Researcher: The target is fungal prefoldin subunit 3, part of a chaperone that helps new proteins fold.

Its sequence is: MATASPSGSEQKLQSTPSGIPQAPFIEDVESHLGGPDVPVQATLQKFQEALQKYKIMESSTFSRSKSLQEKIPDIEKTLAMVEHLKELREEGKGMETRFELHDTLYASAEIEPVDEVNLWLGANVMLSYPLEEAITLLSSKLSTAQKSLKSADSDLDFLRDQITTMEVNIARTHNWDVRRRREG

The starting minibinder, 68 residues long, is: QRRRIEVVIAVFDDADEESIERFLRRLFGRRGRPVPPRFSADDPDYVIVPYVTPDTVVVAIAIRRKRQ

The two are predicted to dock like this:
Amino acid sequence: MATASPSGSEQKLQSTPSGIPQAPFIEDVESHLGGPDVPVQATLQKFQEALQKYKIMESSTFSRSKSLQEKIPDIEKTLAMVEHLKELREEGKGMETRFELHDTLYASAEIEPVDEVNLWLGANVMLSYPLEEAITLLSSKLSTAQKSLKSADSDLDFLRDQITTMEVNIARTHNWDVRRRREG
Amino acid sequence: QRRRIEVVIAVFDDADEESIERFLRRLFGRRGRPVPPRFSADDPDYVIVPYVTPDTVVVAIAIRRKRQ
Repeated sequence: MATASPSGSEQKLQSTPSGIPQAPFIEDVESHLGGPDVPVQATLQKFQEALQKYKIMESSTFSRSKSLQEKIPDIEKTLAMVEHLKELREEGKGMETRFELHDTLYASAEIEPVDEVNLWLGANVMLSYPLEEAITLLSSKLSTAQKSLKSADSDLDFLRDQITTMEVNIARTHNWDVRRRREG
Repeated sequence: QRRRIEVVIAVFDDADEESIERFLRRLFGRRGRPVPPRFSADDPDYVIVPYVTPDTVVVAIAIRRKRQ
């Protein structure tokens, strides 16, 4: 009775909250194929196509994770600087700096507290913000970036597991076919 | 003779004088002149570079992206 369903291979597979499908694990190649004499080529092609899709997703997710890892420190440092400027303003203190008064003449001065800053945050856009609004904006961007990084790293771990599962499925299917041909 | 003061915060990979000057000239015009930055050998997380143009003094706070 060869009524073994192709269970697990193209049926409902759970996805992560990110929508990445879970790879099926093939426990028994013969049962998955539906019989001892079923050719493996279509199944191997499906597995290879799925593996390629997972690898593309992993590469894209890795690039996004790396971009976020680089962006988060920039946001953190910018936020800390704006917070420092706000603290100085609240204390009535300025920033000490040096000005050129003439071609060869420099002076040290304290720059009065400021109420606004121009932020260069990427995308080649510089915008002016009151200090309080800048802090709110930067805090929100930081939180979003941190959440996105955590999600991307979780997706990477999941994708790498799915890639391994598909590689095992392919190897098991191939080895089953080789053994079948030698014995039959 | 009163110049407008603007504060700009930007992050740099190499917060060296040439890179900061190139940024400021691009944004605020080539007729401005940077004031040499004050360096601290102990904690150079950022530098403050004034950039003086005919109508504006730009106080650039150049944050170093990395390295203590």

Where does it sit?

Modeller: It lies between a target helix bearing D74, K77 and M81 and neighboring strands and loops. The binder's first strand pairs with the backbone at target N118, while its helix covers target W120 and M126. All structures and outcomes here are computed, so real binding may differ.

Researcher: The first step makes I to V at position 9, V to L at 35, P to D at 50 and I to L at 61. What happens?

Modeller: Predicted binding is weaker, and the binder cannot be placed reliably. Its I9 and I61 both touched target M81, while V35 and P50 met target F99. Reshaping these nonpolar contacts and adding a charge may spoil the fit, but no substitution is isolated. The starting design remains the parent sequence.

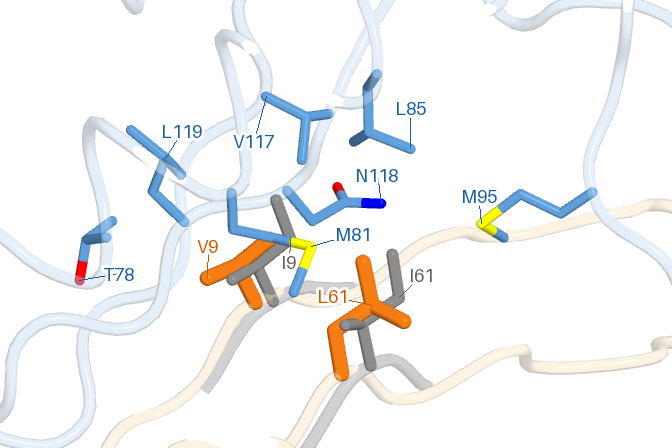
I to V at 9 and I to L at 61 near target M81, L85 and V117, with old side chains gray, new ones orange and target residues blue. Throughout, dashed lines are the polar contacts of just the one model drawn; the text goes by what most predictions agree on, which may be fewer bonds.

Researcher: What about R to M at position 64?

Modeller: The calculation disfavors it and finds no dependable pose. Binder R64 hydrogen-bonded to target K77 through its backbone, which methionine could also do, so the contacts don't explain the result.

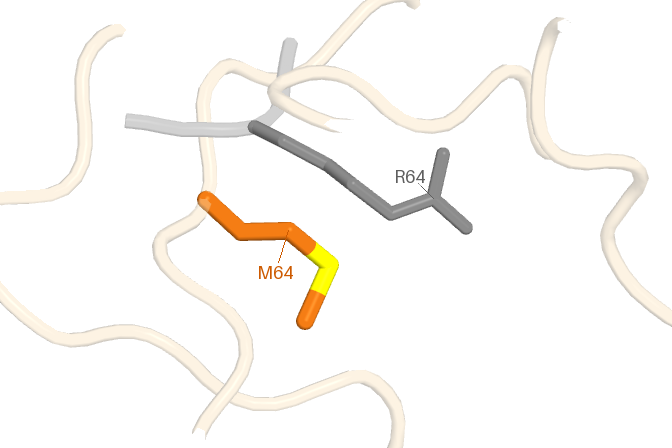
R to M at 64, with no target residue close enough to draw.

Researcher: And R to N at position 33?

Modeller: It is predicted to weaken binding, leaving the placement uncertain. Binder R33 formed a salt bridge with target E100. Asparagine is shorter and neutral, so losing that attraction is a plausible cause. The parent sequence stays.

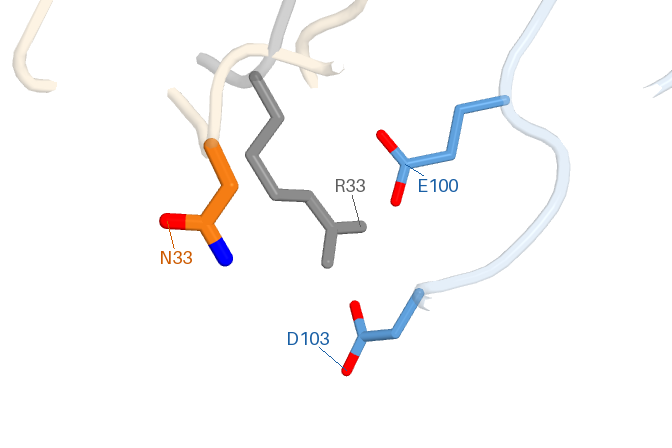
R to N at 33, overlaid on the earlier pose, near target E100 and D103.

Researcher: Next come L to F at position 27, A to L at 41 and I to V at 48.

Modeller: Predicted binding is stronger, and this becomes the parent sequence. In the binder helix, F27 keeps leucine's contact with target M126 but not with W120. V48 gives up target M95, and position 41 makes no lasting contact either way. Elsewhere, binder V11 gains a backbone hydrogen bond with target W120 and I9 reaches target T78. Better strand pairing may contribute, though no one substitution can take the credit.

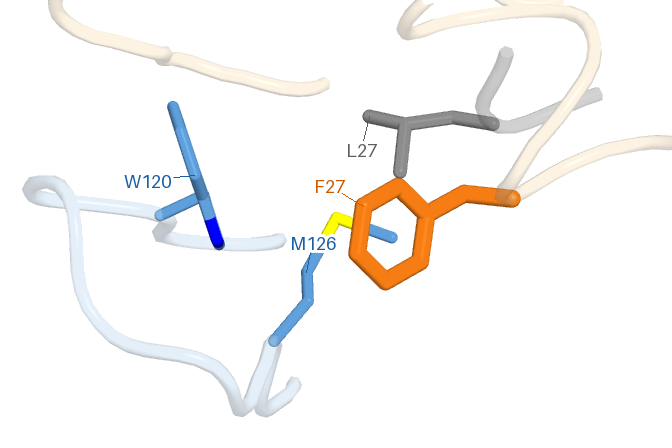
L to F at 27 beside target W120 and M126.

Researcher: How about S to A at position 40, I to S at 61 and R to L at 65?

Modeller: The calculation strongly disfavors them, and no reliable pose emerges. Binder S40 only grazed the target, but I61 rested against target M81 and M95, and R65 paired with target D74. A small polar serine would cover those methionines poorly, and leucine cannot form a salt bridge. Either loss could matter.

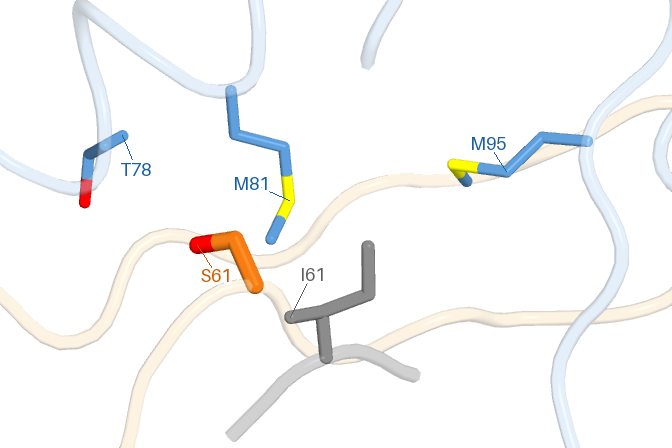
I to S at 61 near target T78, M81 and M95.

Researcher: Suppose we take V to W at position 7, V to K at 8, F to Y at 23 and P to K at 36.

Modeller: Predicted binding is much weaker, and the binder shifts. Its V7 touched target V114 and V117 and hydrogen-bonded to N118, whereas W7 only brushes target E112 and V114. K8 loses valine's contact with target M126. Y23 still meets target W120, and position 36 stays marginal. Bulk and charge on the pairing strand may dislodge it, since binder I9 also leaves target M81.

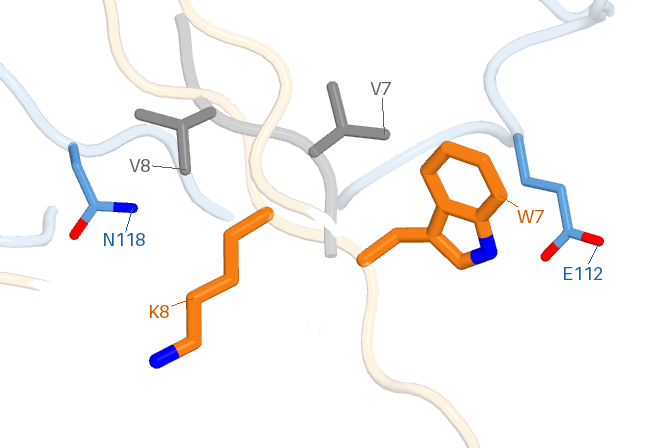
V to W at 7 and V to K at 8 near target E112 and N118, with the old binder overlaid on the new pose.

Researcher: What follows from R to F at position 2, V to I at 8, A to L at 10 and V to A at 57?

Modeller: They are predicted to weaken binding greatly, with no trustworthy placement. Binder R2 loses the charge that paired with target E112. V8 and A10 lay against target M126 and W120 respectively, where larger branched side chains might fit badly. V57 had no persistent contact. The cause is unresolved, and the parent sequence stands.

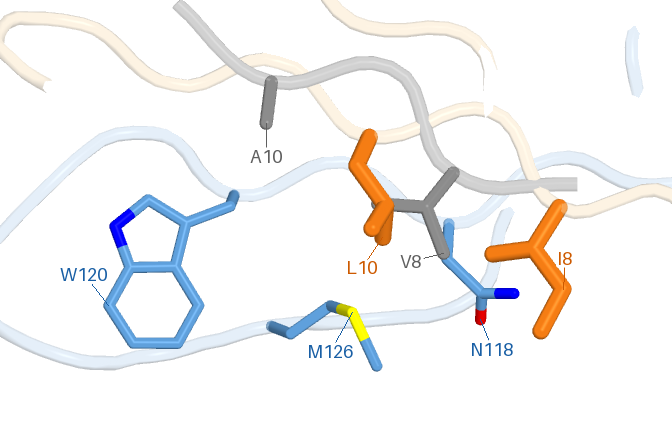
V to I at 8 and A to L at 10 near target N118, W120 and M126.

Researcher: And A to H at position 10 alone?

Modeller: The calculation favors it, so it is carried forward. Like alanine, binder H10 touches target W120, but its flat ring may offer the tryptophan a broader surface. Binder R26 now meets W120 too, and I61 reaches target L85. The gain comes even though binder I9 loses its backbone hydrogen bond with W120.

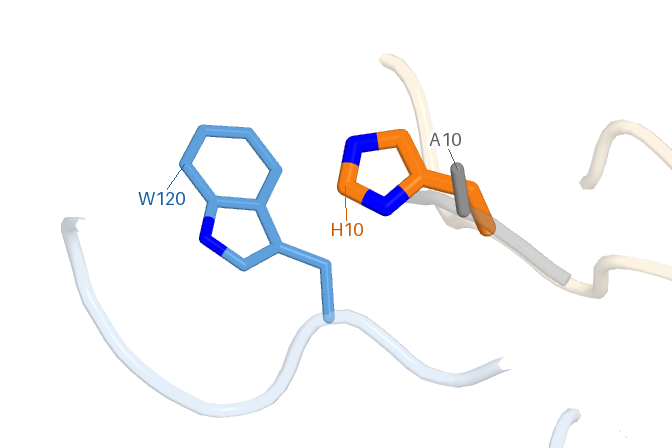
A to H at 10 beside target W120.

Researcher: What does S to A at position 40 do by itself?

Modeller: Predicted binding is about the same, so the parent sequence stays. Neither side chain holds a contact from this binder loop, although binder F23 slips off target W120. This suggests positions 61 and 65 mattered more in the earlier combination.

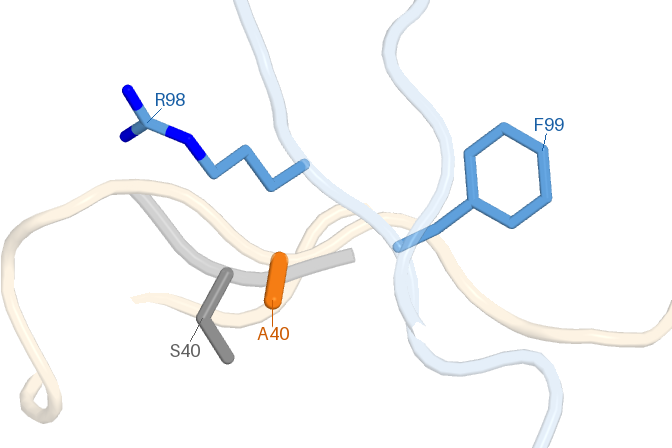
S to A at 40 near target R98 and F99, with the old binder overlaid on the new pose.

Researcher: Now R to D at position 2, I to F at 9, D to E at 43 and R to Q at 65?

Modeller: Predicted binding is far weaker, without a dependable pose. Binder I9 nestled among target T78, M81, V82 and V117, where phenylalanine may be too large. Q65 lacks the charge that paired with target D74, D2 puts an acid near target E112, and E43 lengthens a salt-bridge partner of target K77. These effects cannot be separated.

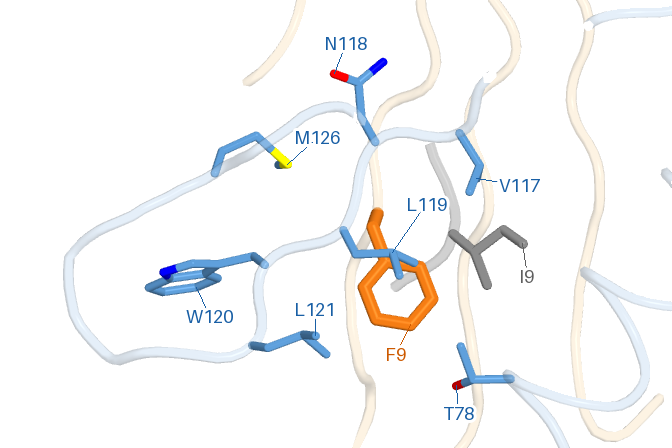
I to F at 9, overlaid on the earlier pose, near target T78, V117, L119 and W120.

Researcher: What of F to Y at position 39?

Modeller: The calculation shows no real preference, and F39 is kept. Both rings lie against target E96 and T97 from a binder loop. Tyrosine also reaches target M95, apparently to little effect.

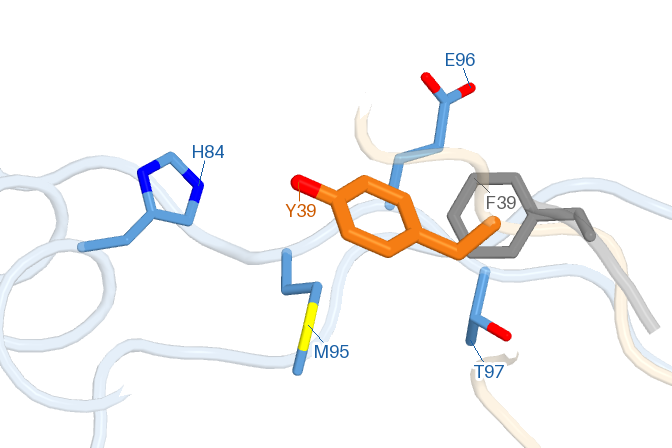
F to Y at 39 near target H84, M95, E96 and T97.

Researcher: Then E to A at position 6, P to L at 34, S to A at 40 and K to D at 66?

Modeller: This step is predicted to strengthen binding and gives the new parent sequence. Binder K66 sat at the fringe of target K77, like charge near like, and D66 forms a salt bridge with it. Position 6 still only skims target N118, while 34 and 40 make no stable contact. Binder F27 gains target V125 and R33 pairs with target E100, but D45 loses its bridge to K77. The charge reversal is a plausible explanation, though it is not isolated.

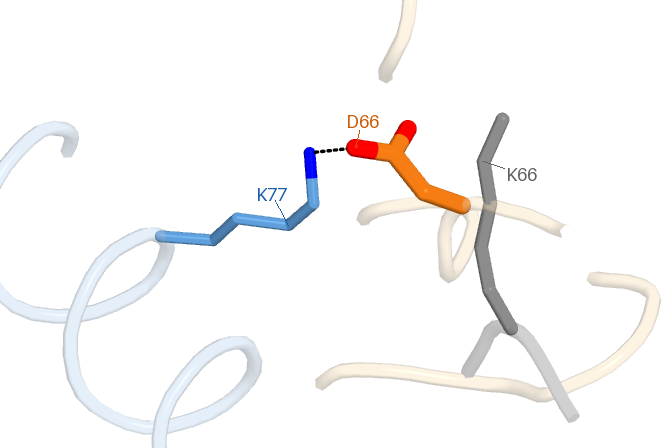
K to D at 66 beside target K77.

Researcher: Consider A to L at position 6, V to W at 7, V to H at 11 and R to L at 26.

Modeller: The calculation heavily disfavors this set, despite added contacts. Binder W7 keeps the hydrogen bonds to target N118 and spreads beyond V114 to L85, M95 and I111. H11 adds hydrogen bonds to target D74 and T78, and position 6 remains peripheral. However, L26 loses arginine's contact with target W120, and binder I9 leaves target T78. Those losses, or strain from the tryptophan, might outweigh the gains.

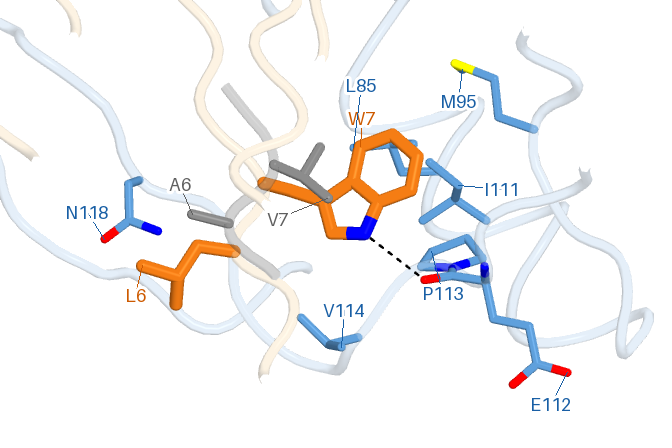
V to W at 7 and A to L at 6 near target L85, M95, I111, V114 and N118.

Researcher: What about L to A at position 24, R to D at 30 and V to E at 52?

Modeller: Predicted binding is weaker, so these are dropped. None of these positions holds a target contact before or after, so the interface offers no explanation. Replacing nonpolar residues in the binder's helix and second strand might unsettle its own fold.

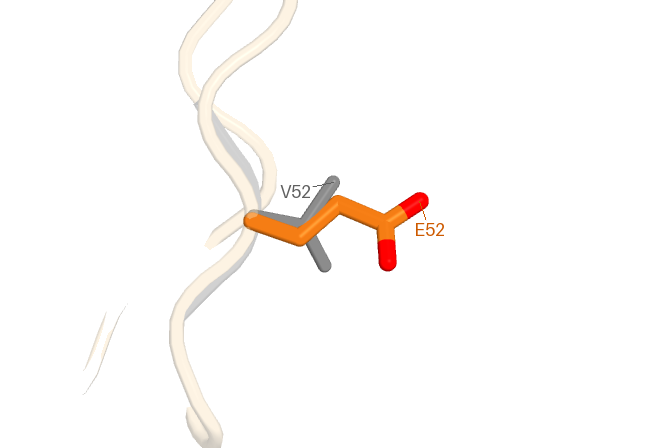
V to E at 52, with the old binder overlaid on the new pose and no target residue close enough to draw.

Researcher: And I to V at position 9 on its own?

Modeller: Predicted binding is essentially unchanged, and I9 stays. Valine loses target V82 but keeps T78, M81, V117 and the backbone bond with N118. This pocket seems to tolerate a slightly smaller branched residue, hinting that other substitutions drove the first step's result.

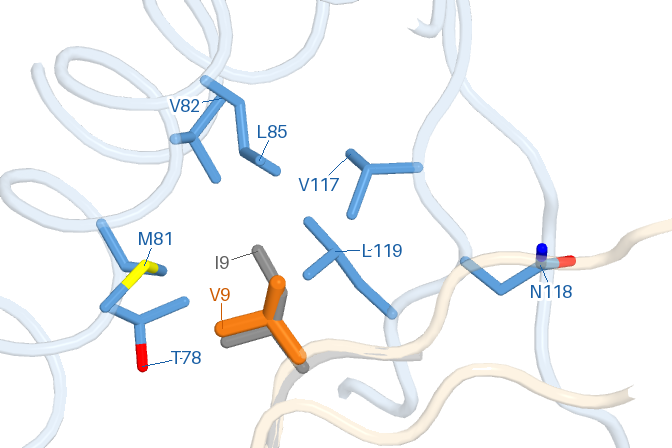
I to V at 9 among target T78, M81, V82 and V117.

Researcher: How does R to A at position 38 fare?

Modeller: It is neither favored nor disfavored by the calculation, and is not kept. Alanine still touches target R98 and removes a close approach of positive charges. Binder R33 loses its bridge to target E100, however, which may offset that relief.

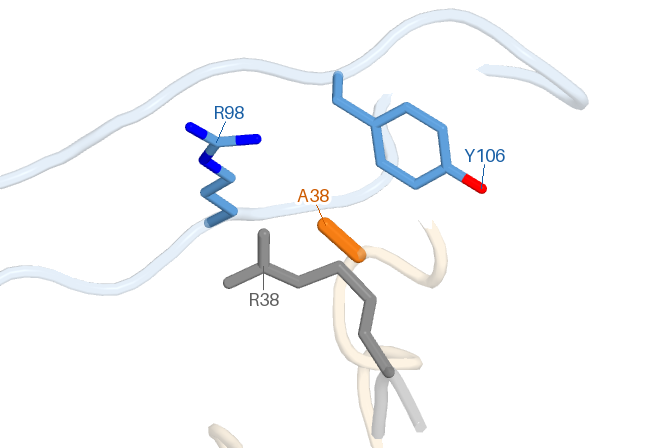
R to A at 38 near target R98 and Y106, with the old binder overlaid on the new pose.

Researcher: And D to L at position 42?

Modeller: Predicted binding hardly moves, leaving the parent sequence in place. Neither residue engages the target consistently. The binder again sheds both the R33 bridge to target E100 and the R38 repulsion with target R98, so that bridge seems dispensable in this setting.

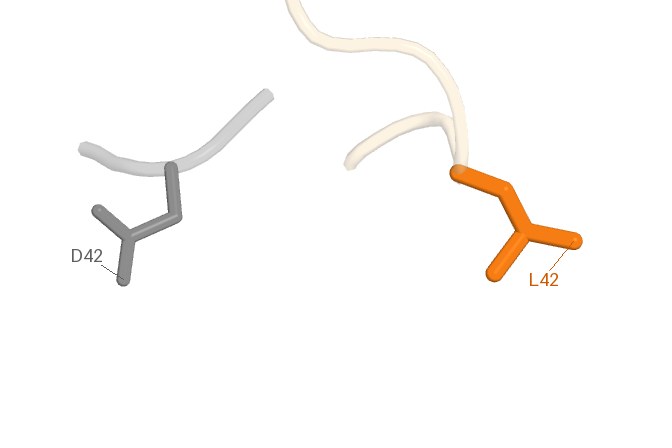
D to L at 42, with the old binder overlaid on the new pose and no target residue close enough to draw.

Researcher: What if I to V at position 9 and D to L at 42 are joined by I to L at 63?

Modeller: Together they leave predicted binding about level, and are not adopted. Binder V9 again gives up target V82, and L42 makes no lasting contact. L63 keeps target K77 and adds M81, but isoleucine also reached M81 in the separate variants, so leucine seems to offer nothing special.

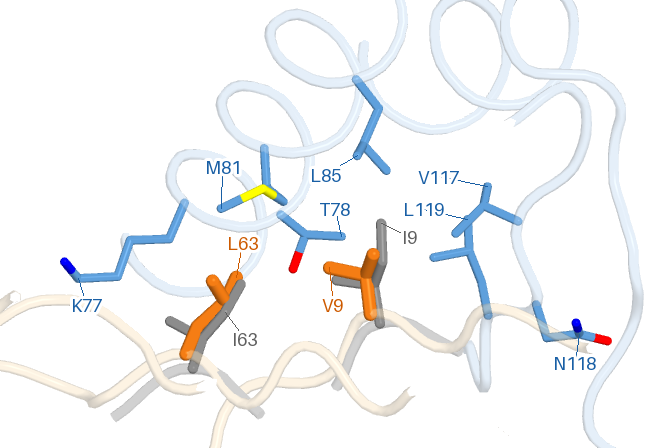
I to V at 9 and I to L at 63 near target K77, T78, M81 and V117.

Researcher: Which design comes out best overall?

Modeller: It is the one from step 12, with a confidently modelled interface and predicted binding much stronger than at the start. It carries A6, H10, F27, L34, A40, L41, V48 and D66.

Its sequence is: QRRRIAVVIHVFDDADEESIERFLRRFFGRRGRLVPPRFALDDPDYVVVPYVTPDTVVVAIAIRRDRQ

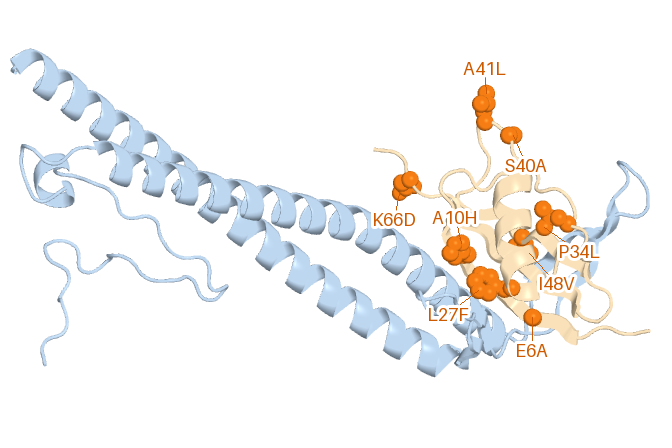
The final complex, with the target pale blue, the binder pale orange and side chains that differ from the start as orange spheres.

Researcher: So what does this target want from a binder?

Modeller: The predictions favor a strand paired with target N118, with compact valines at binder positions 7 and 8 and isoleucine or valine at 9. Binder I9, Y46 and I61 supply nonpolar cover for target M81. Around target W120 and M126, the favored design has H10, the only gain traced to a single substitution, alongside F23, R26, F27 and F28. At the edges it matches charges, with binder R65 facing target D74, D66 facing K77 and, less consistently, R33 facing E100.

The calculations disfavor methionine at 64 and asparagine at 33 in the starting design. From combined substitutions only, they also caution against bulky aromatics at 7 or 9, lysine at 8, serine at 61 and losing the positive charge at 65. Extra contacts alone do not ensure stronger predicted binding.